# Mutating a Helical Minibinder Against Cysteine Dioxygenase

The target was a cysteine dioxygenase from Alphaproteobacteria, possibly a single domain of it. The site in question consisted mostly of loops, with a few strand residues.

Target sequence: MTYSLDAFAKDLKQVLTQGQSPVQLEESRKLVEKALKDPEFVEANLGETAEGERKIVYEDPDLGFCILTHVYKGAKTGNPHDHGPSWAIYGQAFGETKMTEYDIVEPPQGDKPGKVKERESYKMVPGDARVYQVGDVHCPERQSETRLIRIEGMNMIGVKRTPLVPA

The starting binder had 79 residues in two helices and could not be placed reliably on the target.

Starting sequence: SEELERALRRIRRFYAERRQALNQRYYEAFQQAYGQPNRKERFAELWERYQEERARLDREQQRRERAVEREFRRRYRRQ

Predicted starting complex, target first:
Amino acid sequence: MTYSLDAFAKDLKQVLTQGQSPVQLEESRKLVEKALKDPEFVEANLGETAEGERKIVYEDPDLGFCILTHVYKGAKTGNPHDHGPSWAIYGQAFGETKMTEYDIVEPPQGDKPGKVKERESYKMVPGDARVYQVGDVHCPERQSETRLIRIEGMNMIGVKRTPLVPA
Amino acid sequence: SEELERALRRIRRFYAERRQALNQRYYEAFQQAYGQPNRKERFAELWERYQEERARLDREQQRRERAVEREFRRRYRRQ
């Protein structure tokens, strides 16, 4: 049986309707892993015809969470960031991403960036999914083509990033 | 009809702008909470309030869309 985007969205909604605490986010992470284990799901949503470095493919009309796809055709390294007031779940579908997580050592103050210090790094490979709670600071490093699915707790279009820099 | 579609697009644009403004306000509140010693609890409170306000906007949008659909259906029944 093929795990469709619609079925995935419905399963996520069933979990997130109960709450959005770490318990529900962990259950949602398991659903992302389930989707990534289905080669037809990956091909349909993140295969050769997929494009766009950030594309919202589903926005839930009741809860507001979004399912996104990201296709990076070449190397792409981000900056330390969180997702503002939202949590996020990353699911690696193709290629590898080095993920670094940070501790905040000086909080941001208005336009003055906060300062962060590396805490740990790890590699995400196809099939891996990871939860970033509200306020968790992370930075992806991608050395070549990568494709991932992302769940964000709200639509982030137009929302300014938390200003953060390395300490 | 094209008139109905335009009316719905106007409503959808209006609420898309309101949701964007709501998101920005909660981002700003989240940033202010970063400097508080109880920031994790404050983040949870902000998230709950955001969800409540988001739900209110979505219900209001649905109500307005249904009202417009009813008005167009009523108008075309008289033809």
């Amino acid at each position: 049986m093929t795990y469709s985007l619609d079925a995935f969205a419905k399963d996520l909604k069933q979990v997130l309707t109960q709450g959005q605490s770490p318990v529900q986010l962990e259950e949602s992470r398991k659903l992302v892993e389930k989707a990534l284990k289905d080669p037809e799901f990956v091909e349909a949503n993140l295969g050769e015809t997929a494009e766009g470095e950030r594309k919202i493919v589903y926005e839930d009309p009741d809860l507001g969470f979004c399912i996104l796809t990201h296709v990076y055709k070449g190397a792409k390294t981000g900056n330390p960031h969180d997702h503002g007031p939202s949590w996020a779940i990353y699911g690696q579908a193709f290629g590898e991403t080095k993920m670094t997580e940070y501790d905040i050592v000086e909080p941001p103050q208005g336009d003055k960036p906060g300062k962060v210090k590396e805490r740990e790094s790890y590699k995400m490979v196809p099939g891996d999914a990871r939860v970033y709670q509200v306020g968790d600071v992370h930075c992806p490093e991608r050395q070549s083509e990568t494709r991932l699915i992302r769940i964000e707790g709200m639509n982030m279009i137009g929302v300014k990033r938390t200003p953060l820099v390395p300490a | 009809s094209e008139e109905l579609e335009r009316a719905l697009r106007r409503i959808r644009r209006f609420y898309a702008e309101r949701r964007q403004a709501l998101n920005q306000r909660y981002y700003e509140a989240f940033q202010q909470a970063y400097g508080q010693p109880n920031r994790k609890e404050r983040f949870a409170e902000l998230w709950e309030r955001y969800q409540e306000e988001r739900a209110r906007l979505d219900r209001e949008q649905q109500r307005r869309e249904r009202a417009v659909e009813r008005e167009f259906r009523r108008r075309y029944r008289r033809q």

All structures, and all gains or losses in binding, were computed rather than measured. Each design was made from the best one so far, called the parent.

## Gln24Leu/Phe43Trp/Tyr50Arg/Gln62Leu

The Gln24Leu/Phe43Trp/Tyr50Arg/Gln62Leu variant was predicted to bind less tightly than the parent. It added a leucine to each helix and replaced two aromatics in the second. Neither binder had a dependable pose, so contacts could not explain the loss.

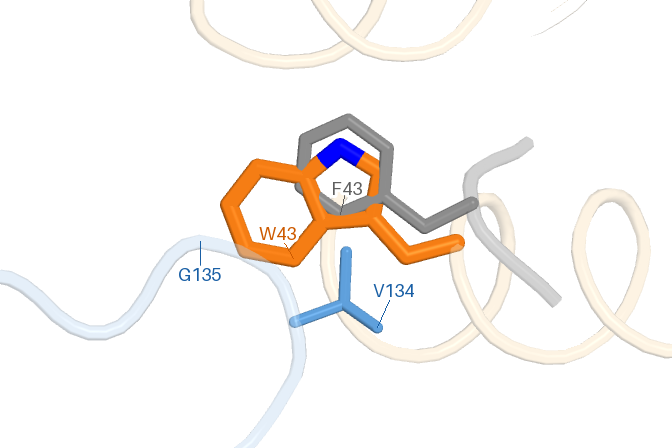
Phe43Trp near target Val134 and Gly135, with the old side chain gray, the new one orange and target residues blue. These views use one predicted model apiece and draw its polar contacts as dashes; the text follows the consensus of the predictions, so the two can differ.

## Gln20Ile/Tyr27Arg/Phe43Tyr/Arg54Leu

With Gln20Ile/Tyr27Arg/Phe43Tyr/Arg54Leu, predicted binding suffered. The first helix gained a positive charge and the second lost one, but the binder's placement remained uncertain.

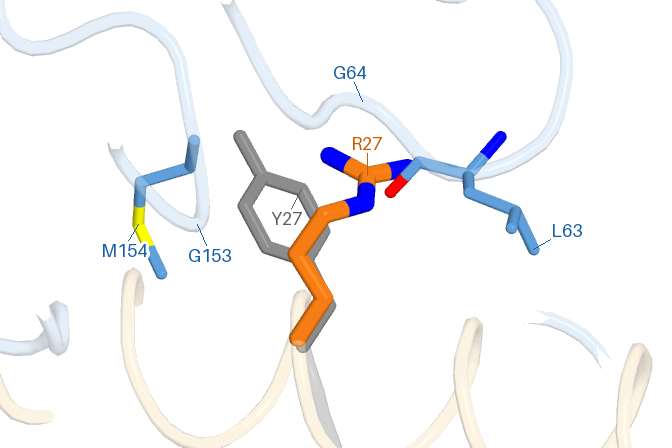
Tyr27Arg near target Leu63, Gly64, Gly153 and Met154, with the parent laid onto the new pose.

## Tyr34Lys/Arg39Lys

Relative to the parent, Tyr34Lys/Arg39Lys weakened the modelled association. These lysines flanked the turn between the helices, and again there were no trustworthy contacts to interpret. The starting binder remained the parent.

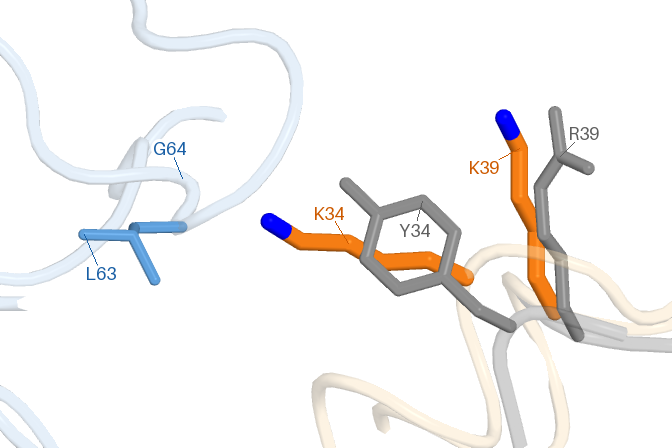
Tyr34Lys/Arg39Lys with target Leu63 and Gly64, the parent overlaid on the new pose.

## Tyr27Trp/Gly35Arg/Gln62Lys/Arg63Glu

What Tyr27Trp/Gly35Arg/Gln62Lys/Arg63Glu did was boost predicted binding greatly, giving a well-defined pose and a new parent. In the first helix, Trp27 lay against target Pro85 and Lys160 and hydrogen-bonded to the latter's backbone, while Arg35 met target Pro107 and Gln109. In the second, Lys62 formed a salt bridge with target Asp62, and Glu63 made no lasting contact.

Tryptophan offers both a broad ring and a hydrogen-bond donor, which plausibly suited these loops, although no single mutation could be credited.

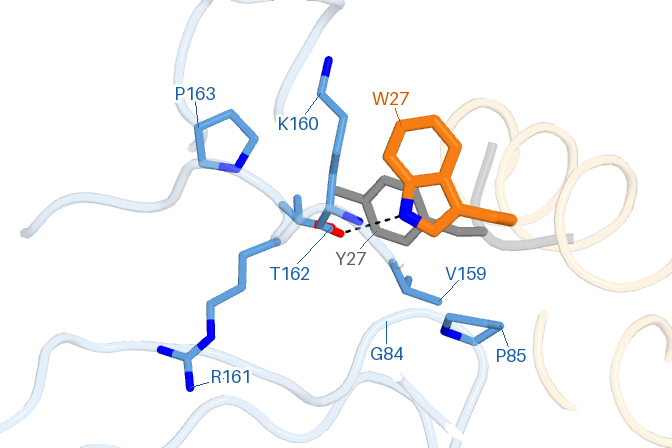
Tyr27Trp among target Gly84, Pro85 and Val159 through Pro163.

## Phe30Arg/Tyr34Phe/Ala55Gln/Lys62Asn

The modelled complex with Phe30Arg/Tyr34Phe/Ala55Gln/Lys62Asn was far weaker than the parent's, and its pose became uncertain. In the parent's first helix, Phe30 had rested on target Pro85 and Val134, and Tyr34 had hydrogen-bonded to target Asp82 and Thr162. Phenylalanine lacks tyrosine's hydroxyl, and asparagine lacks the charge behind Lys62's salt bridge, so several losses may have combined.

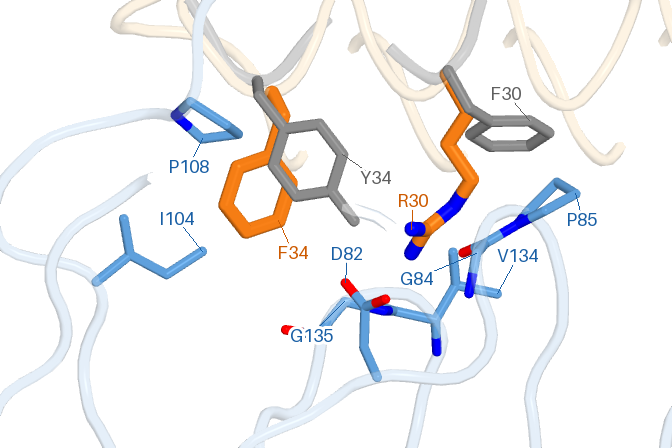
Tyr34Phe and Phe30Arg laid onto the parent's pose, near target Asp82, Pro85, Ile104 and Val134.

## Gln51Met/Ala55Val

With Gln51Met/Ala55Val, predicted binding improved, and both second-helix mutations were carried forward. Gln51 had hydrogen-bonded to target Gln20. Met51 gave up that bond but stayed against the residue and also reached target Leu63. Val55 grazed target Asp62 and Leu63, where alanine had made no steady contact, and binder Glu48 gained a hydrogen bond to the backbone of target Gln20. More nonpolar surface beside the leucine may have helped.

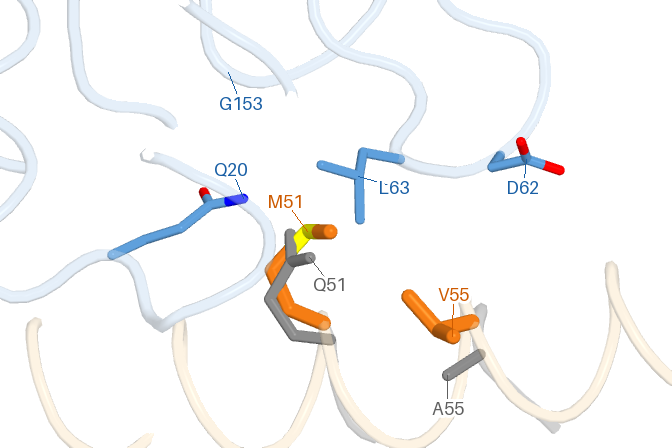
Gln51Met/Ala55Val beside target Gln20, Asp62, Leu63 and Gly153.

## Phe30Gln/Gln31Ile/Tyr50Phe/Arg54Lys

Compared with the parent, Phe30Gln/Gln31Ile/Tyr50Phe/Arg54Lys sharply weakened the computed association and left no reliable pose. It removed Phe30's ring and the Gln31 amide that had bonded to target Thr162. Binder Tyr50 and Arg54 had only brushed target Met154 and Gly64, respectively, but their part in the loss could not be excluded.

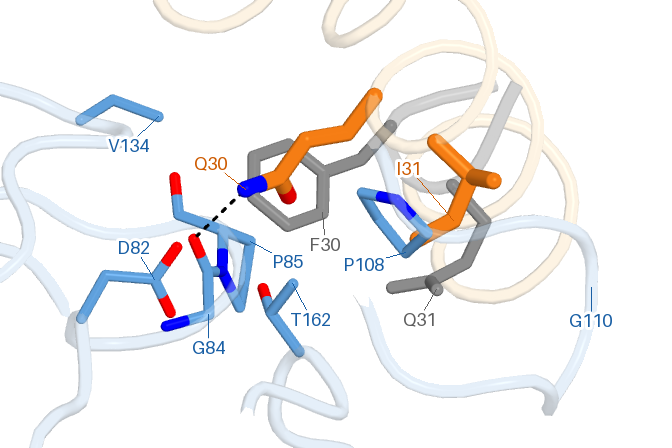
Phe30Gln and Gln31Ile near target Pro85, Pro108, Val134 and Thr162.

## Phe30Leu/Tyr50Lys

The effect of Phe30Leu/Tyr50Lys was to reduce predicted binding. Leu30 kept contact with target Pro85 but not Val134, and binder Gln31 lost its hydrogen bond to target Thr162. Lys50, like the tyrosine, only skimmed target Met154. Either the reduced packing or the new charge could have been responsible.

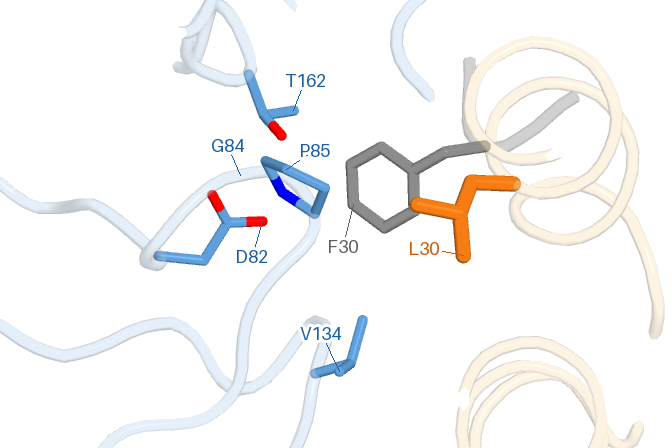
Phe30Leu near target Gly84, Pro85 and Val134.

## Trp27Ser/Phe30Val/Glu48His/Val55Tyr

The Trp27Ser/Phe30Val/Glu48His/Val55Tyr variant was expected to bind far less tightly than the parent. The binder shifted: position 27 left target Lys160 for Gln20, and Tyr55 landed on target Ile104, Pro107 and Pro108. Val30 only grazed target Met154, and His48 lacked Glu48's bonds to the target backbone at Gln20 and Ser21. Shrinking two aromatics while adding bulk elsewhere may have undone the original fit.

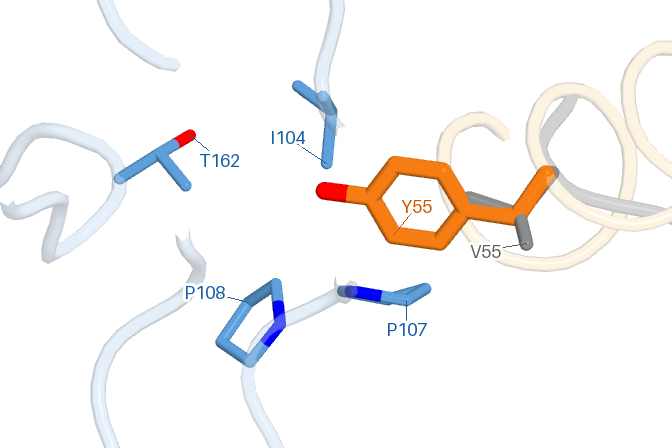
Val55Tyr near target Ile104, Pro107, Pro108 and Thr162, with the parent laid onto the new pose.

## Lys40Ala/Glu48Ile

With Lys40Ala/Glu48Ile, computed binding suffered badly and the placement became unreliable. Lys40, early in the second helix, had only lightly touched target Asp136. Isoleucine's side chain cannot make hydrogen bonds like those from Glu48 to target Gln20 and Ser21, a possible cause that this pair did not isolate.

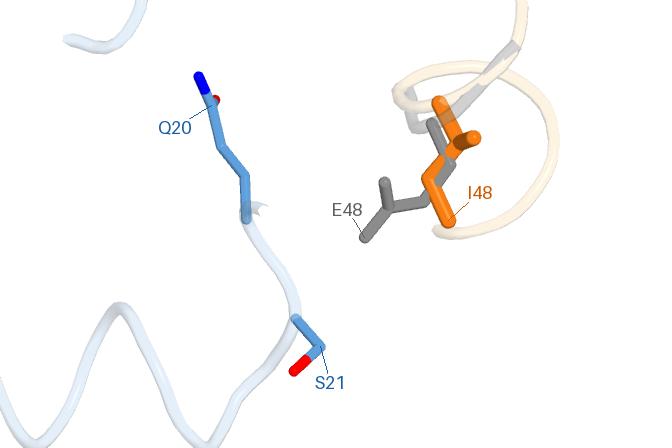
Glu48Ile beside target Gln20 and Ser21.

## Phe30Ser/Arg35Ala

Relative to the parent, Phe30Ser/Arg35Ala hardly altered the predicted association, and it was not kept. Ser30 still touched target Pro85 and Ala35 still touched target Pro107, though their respective contacts with target Val134 and Gln109 disappeared. Binder Trp47 also lost that valine. The ring at position 30 thus seemed dispensable here, a warning against blaming earlier losses on its removal alone.

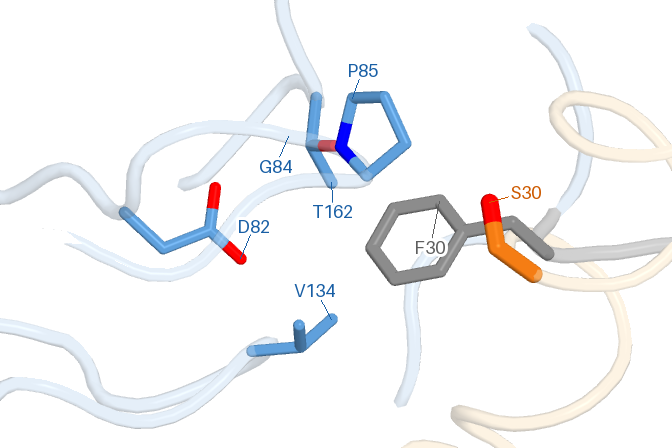
Phe30Ser near target Gly84, Pro85 and Val134.

## Asp58Ala

What Asp58Ala did was raise predicted affinity, and this design became the parent. In the second helix, Asp58 had made glancing contact with target Asp62, whereas alanine settled against it. Removing repulsion between two negative charges was a likely reason.

Elsewhere, binder Asn23 gained contact with target Met154, Arg54 with target Leu63, and Trp27 regained its bond to the backbone of target Lys160. Binder Glu48 lost its backbone bonds, which suggested they were not essential.

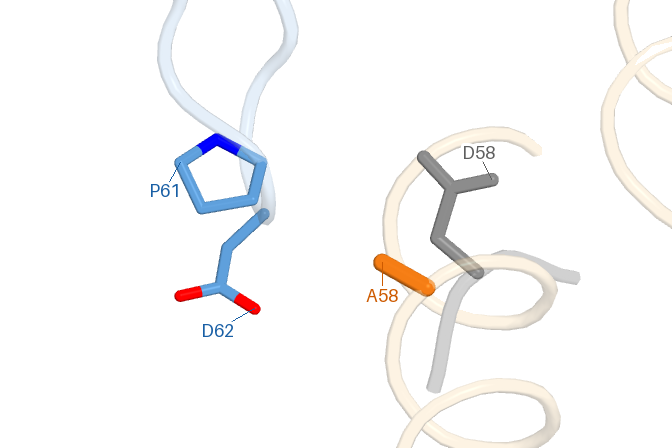
Asp58Ala beside target Pro61 and Asp62.

## Gln31Val/Trp47Asn

The complex with Gln31Val/Trp47Asn was predicted to be far weaker than the parent's. Trp47, in the second helix, had hydrogen-bonded to target Gln20 and nestled among target Pro85, Ser86, Trp87, Gly153 and Met154. The small, polar asparagine scarcely reached this patch, while Val31 lost only a faint contact with target Thr162. The tryptophan was probably the greater loss, though it was not tested alone.

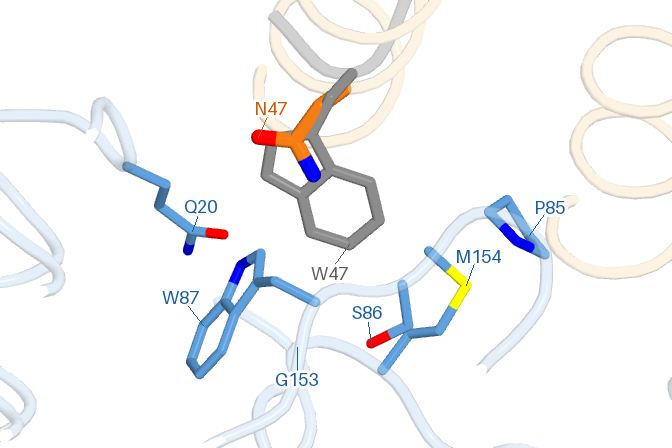
Trp47Asn among target Gln20, Pro85, Ser86, Trp87, Gly153 and Met154.

## Arg39Met

With Arg39Met, modelled binding was essentially unaffected, and the parent stayed. Near the binder's turn, methionine leaned on target Ile104, which arginine had only brushed. A closer nonpolar contact was evidently no guarantee of a gain.

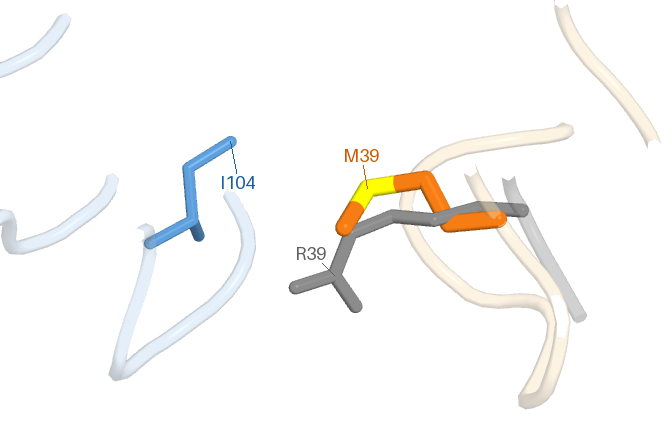
Arg39Met beside target Ile104.

## Asn23Lys/Gln31Met

Compared with the parent, Asn23Lys/Gln31Met strengthened the predicted association, and both first-helix mutations were kept. Lys23 retained asparagine's contact with target Met154, added target Val159, and hydrogen-bonded to the target backbone at Asn155 and Ile157. Lysine's long chain can lie along nonpolar residues while its tip donates to backbone carbonyls.

Met31 traded a light touch on target Thr162 for packing against target Pro108 and Pro163. Either mutation or both may have outweighed the loss of binder Tyr34's bond to that threonine.

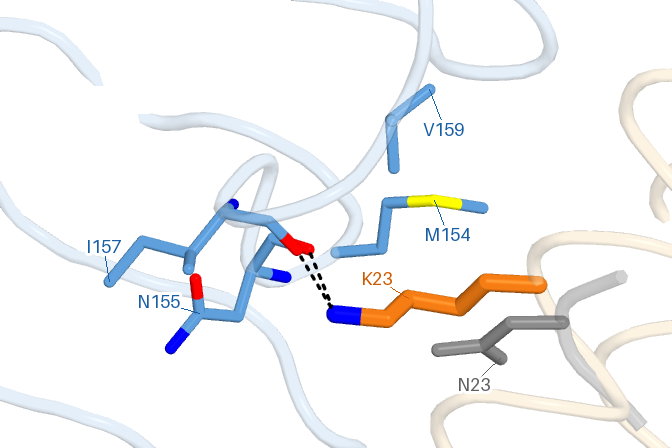
Asn23Lys with target Met154, Asn155, Ile157 and Val159.

## Arg77Gly/Arg78Ala

Arg77Gly/Arg78Ala basically left predicted binding as it was and was not adopted. Both positions, at the end of the second helix, lacked steady target contact before and after.

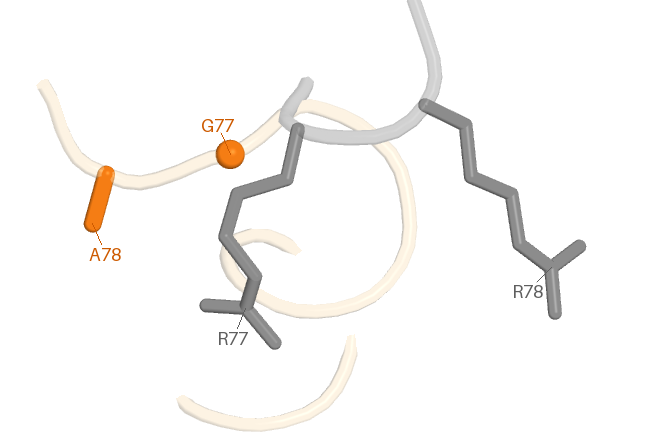
Arg77Gly/Arg78Ala, with no target residue close enough to draw.

## Glu52Val/Arg78Ala

The Glu52Val/Arg78Ala variant was computed to bind about as tightly as the parent, which was retained. Neither second-helix position engaged the target in either design. Binder Gln20 gained a bond to the backbone of target Gly158 and Met31 reached target Thr162, without evident benefit.

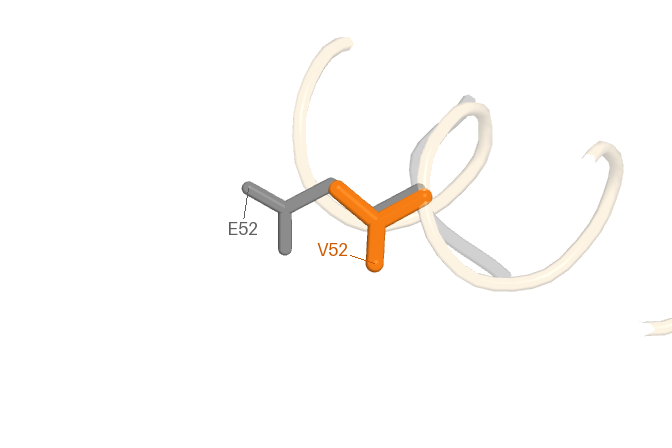
Glu52Val, with no target residue near enough to show.

## Trp47Ile/Tyr50Trp/Arg54Glu/Lys62Asn

With Trp47Ile/Tyr50Trp/Arg54Glu/Lys62Asn, predicted binding suffered greatly. Ile47 touched target Val134 instead of the tryptophan's broad patch, and Asn62 lost the salt bridge. Glu54 loosened arginine's contact with target Leu63 and brought a negative charge near target Asp62. Trp50 extended tyrosine's contact with target Met154 to Gly64 and Gly153, apparently without compensating.

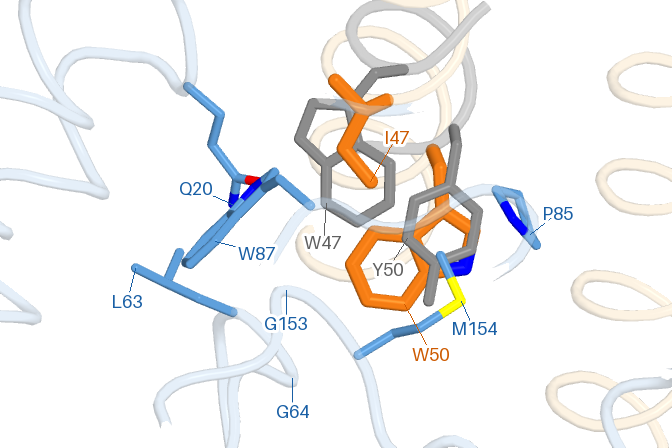
Trp47Ile and Tyr50Trp near target Gly64, Pro85, Trp87, Gly153 and Met154.

## The resulting binder

The best design overall came from the Asn23Lys/Gln31Met step and was predicted to bind far better than the start. In full, it carried Asn23Lys/Tyr27Trp/Gln31Met/Gly35Arg/Gln51Met/Ala55Val/Asp58Ala/Gln62Lys/Arg63Glu.

Final sequence: SEELERALRRIRRFYAERRQALKQRYWEAFMQAYRQPNRKERFAELWERYMEERVRLAREQKERERAVEREFRRRYRRQ

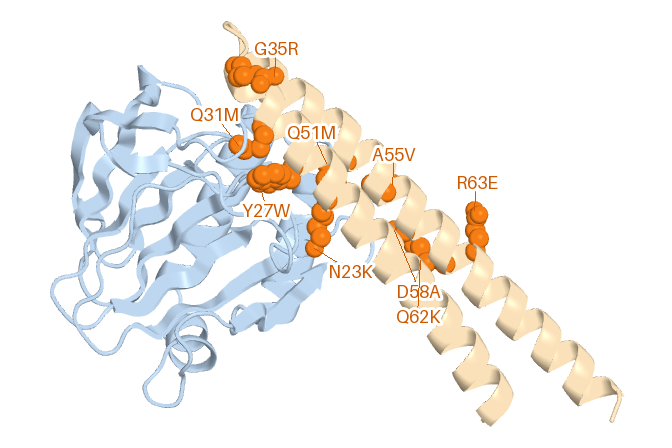
The whole final complex, with the target pale blue, the binder pale orange and side chains that differ from the start as orange spheres.

## What the predictions favored

On the first helix, the predictions favored long side chains that combined packing with hydrogen bonds: Lys23 and Trp27 along the target loop from Met154 to Lys160, and Tyr34 at target Asp82. Nonpolar Met31 covered target Pro108 and Pro163.

On the second helix, they favored a large aromatic, Trp47, among target Pro85, Trp87 and Met154, and nonpolar Met51 beside target Leu63, with Tyr50 and Arg54 packing nearby. Around target Asp62, they preferred a small, neutral residue at binder position 58 and a positive one at 62. Of these preferences, only Ala58 was isolated by a single mutation.

Binder positions 39, 52, 77 and 78 tolerated the substitutions tried, as did 30 and 35 when changed together to serine and alanine. The changes to avoid, judging mostly from combined mutations, were shrinking Trp27 or Trp47, removing Tyr34's hydroxyl or Lys62's charge, pairing Lys40Ala with Glu48Ile, and placing acidic side chains next to target Asp62.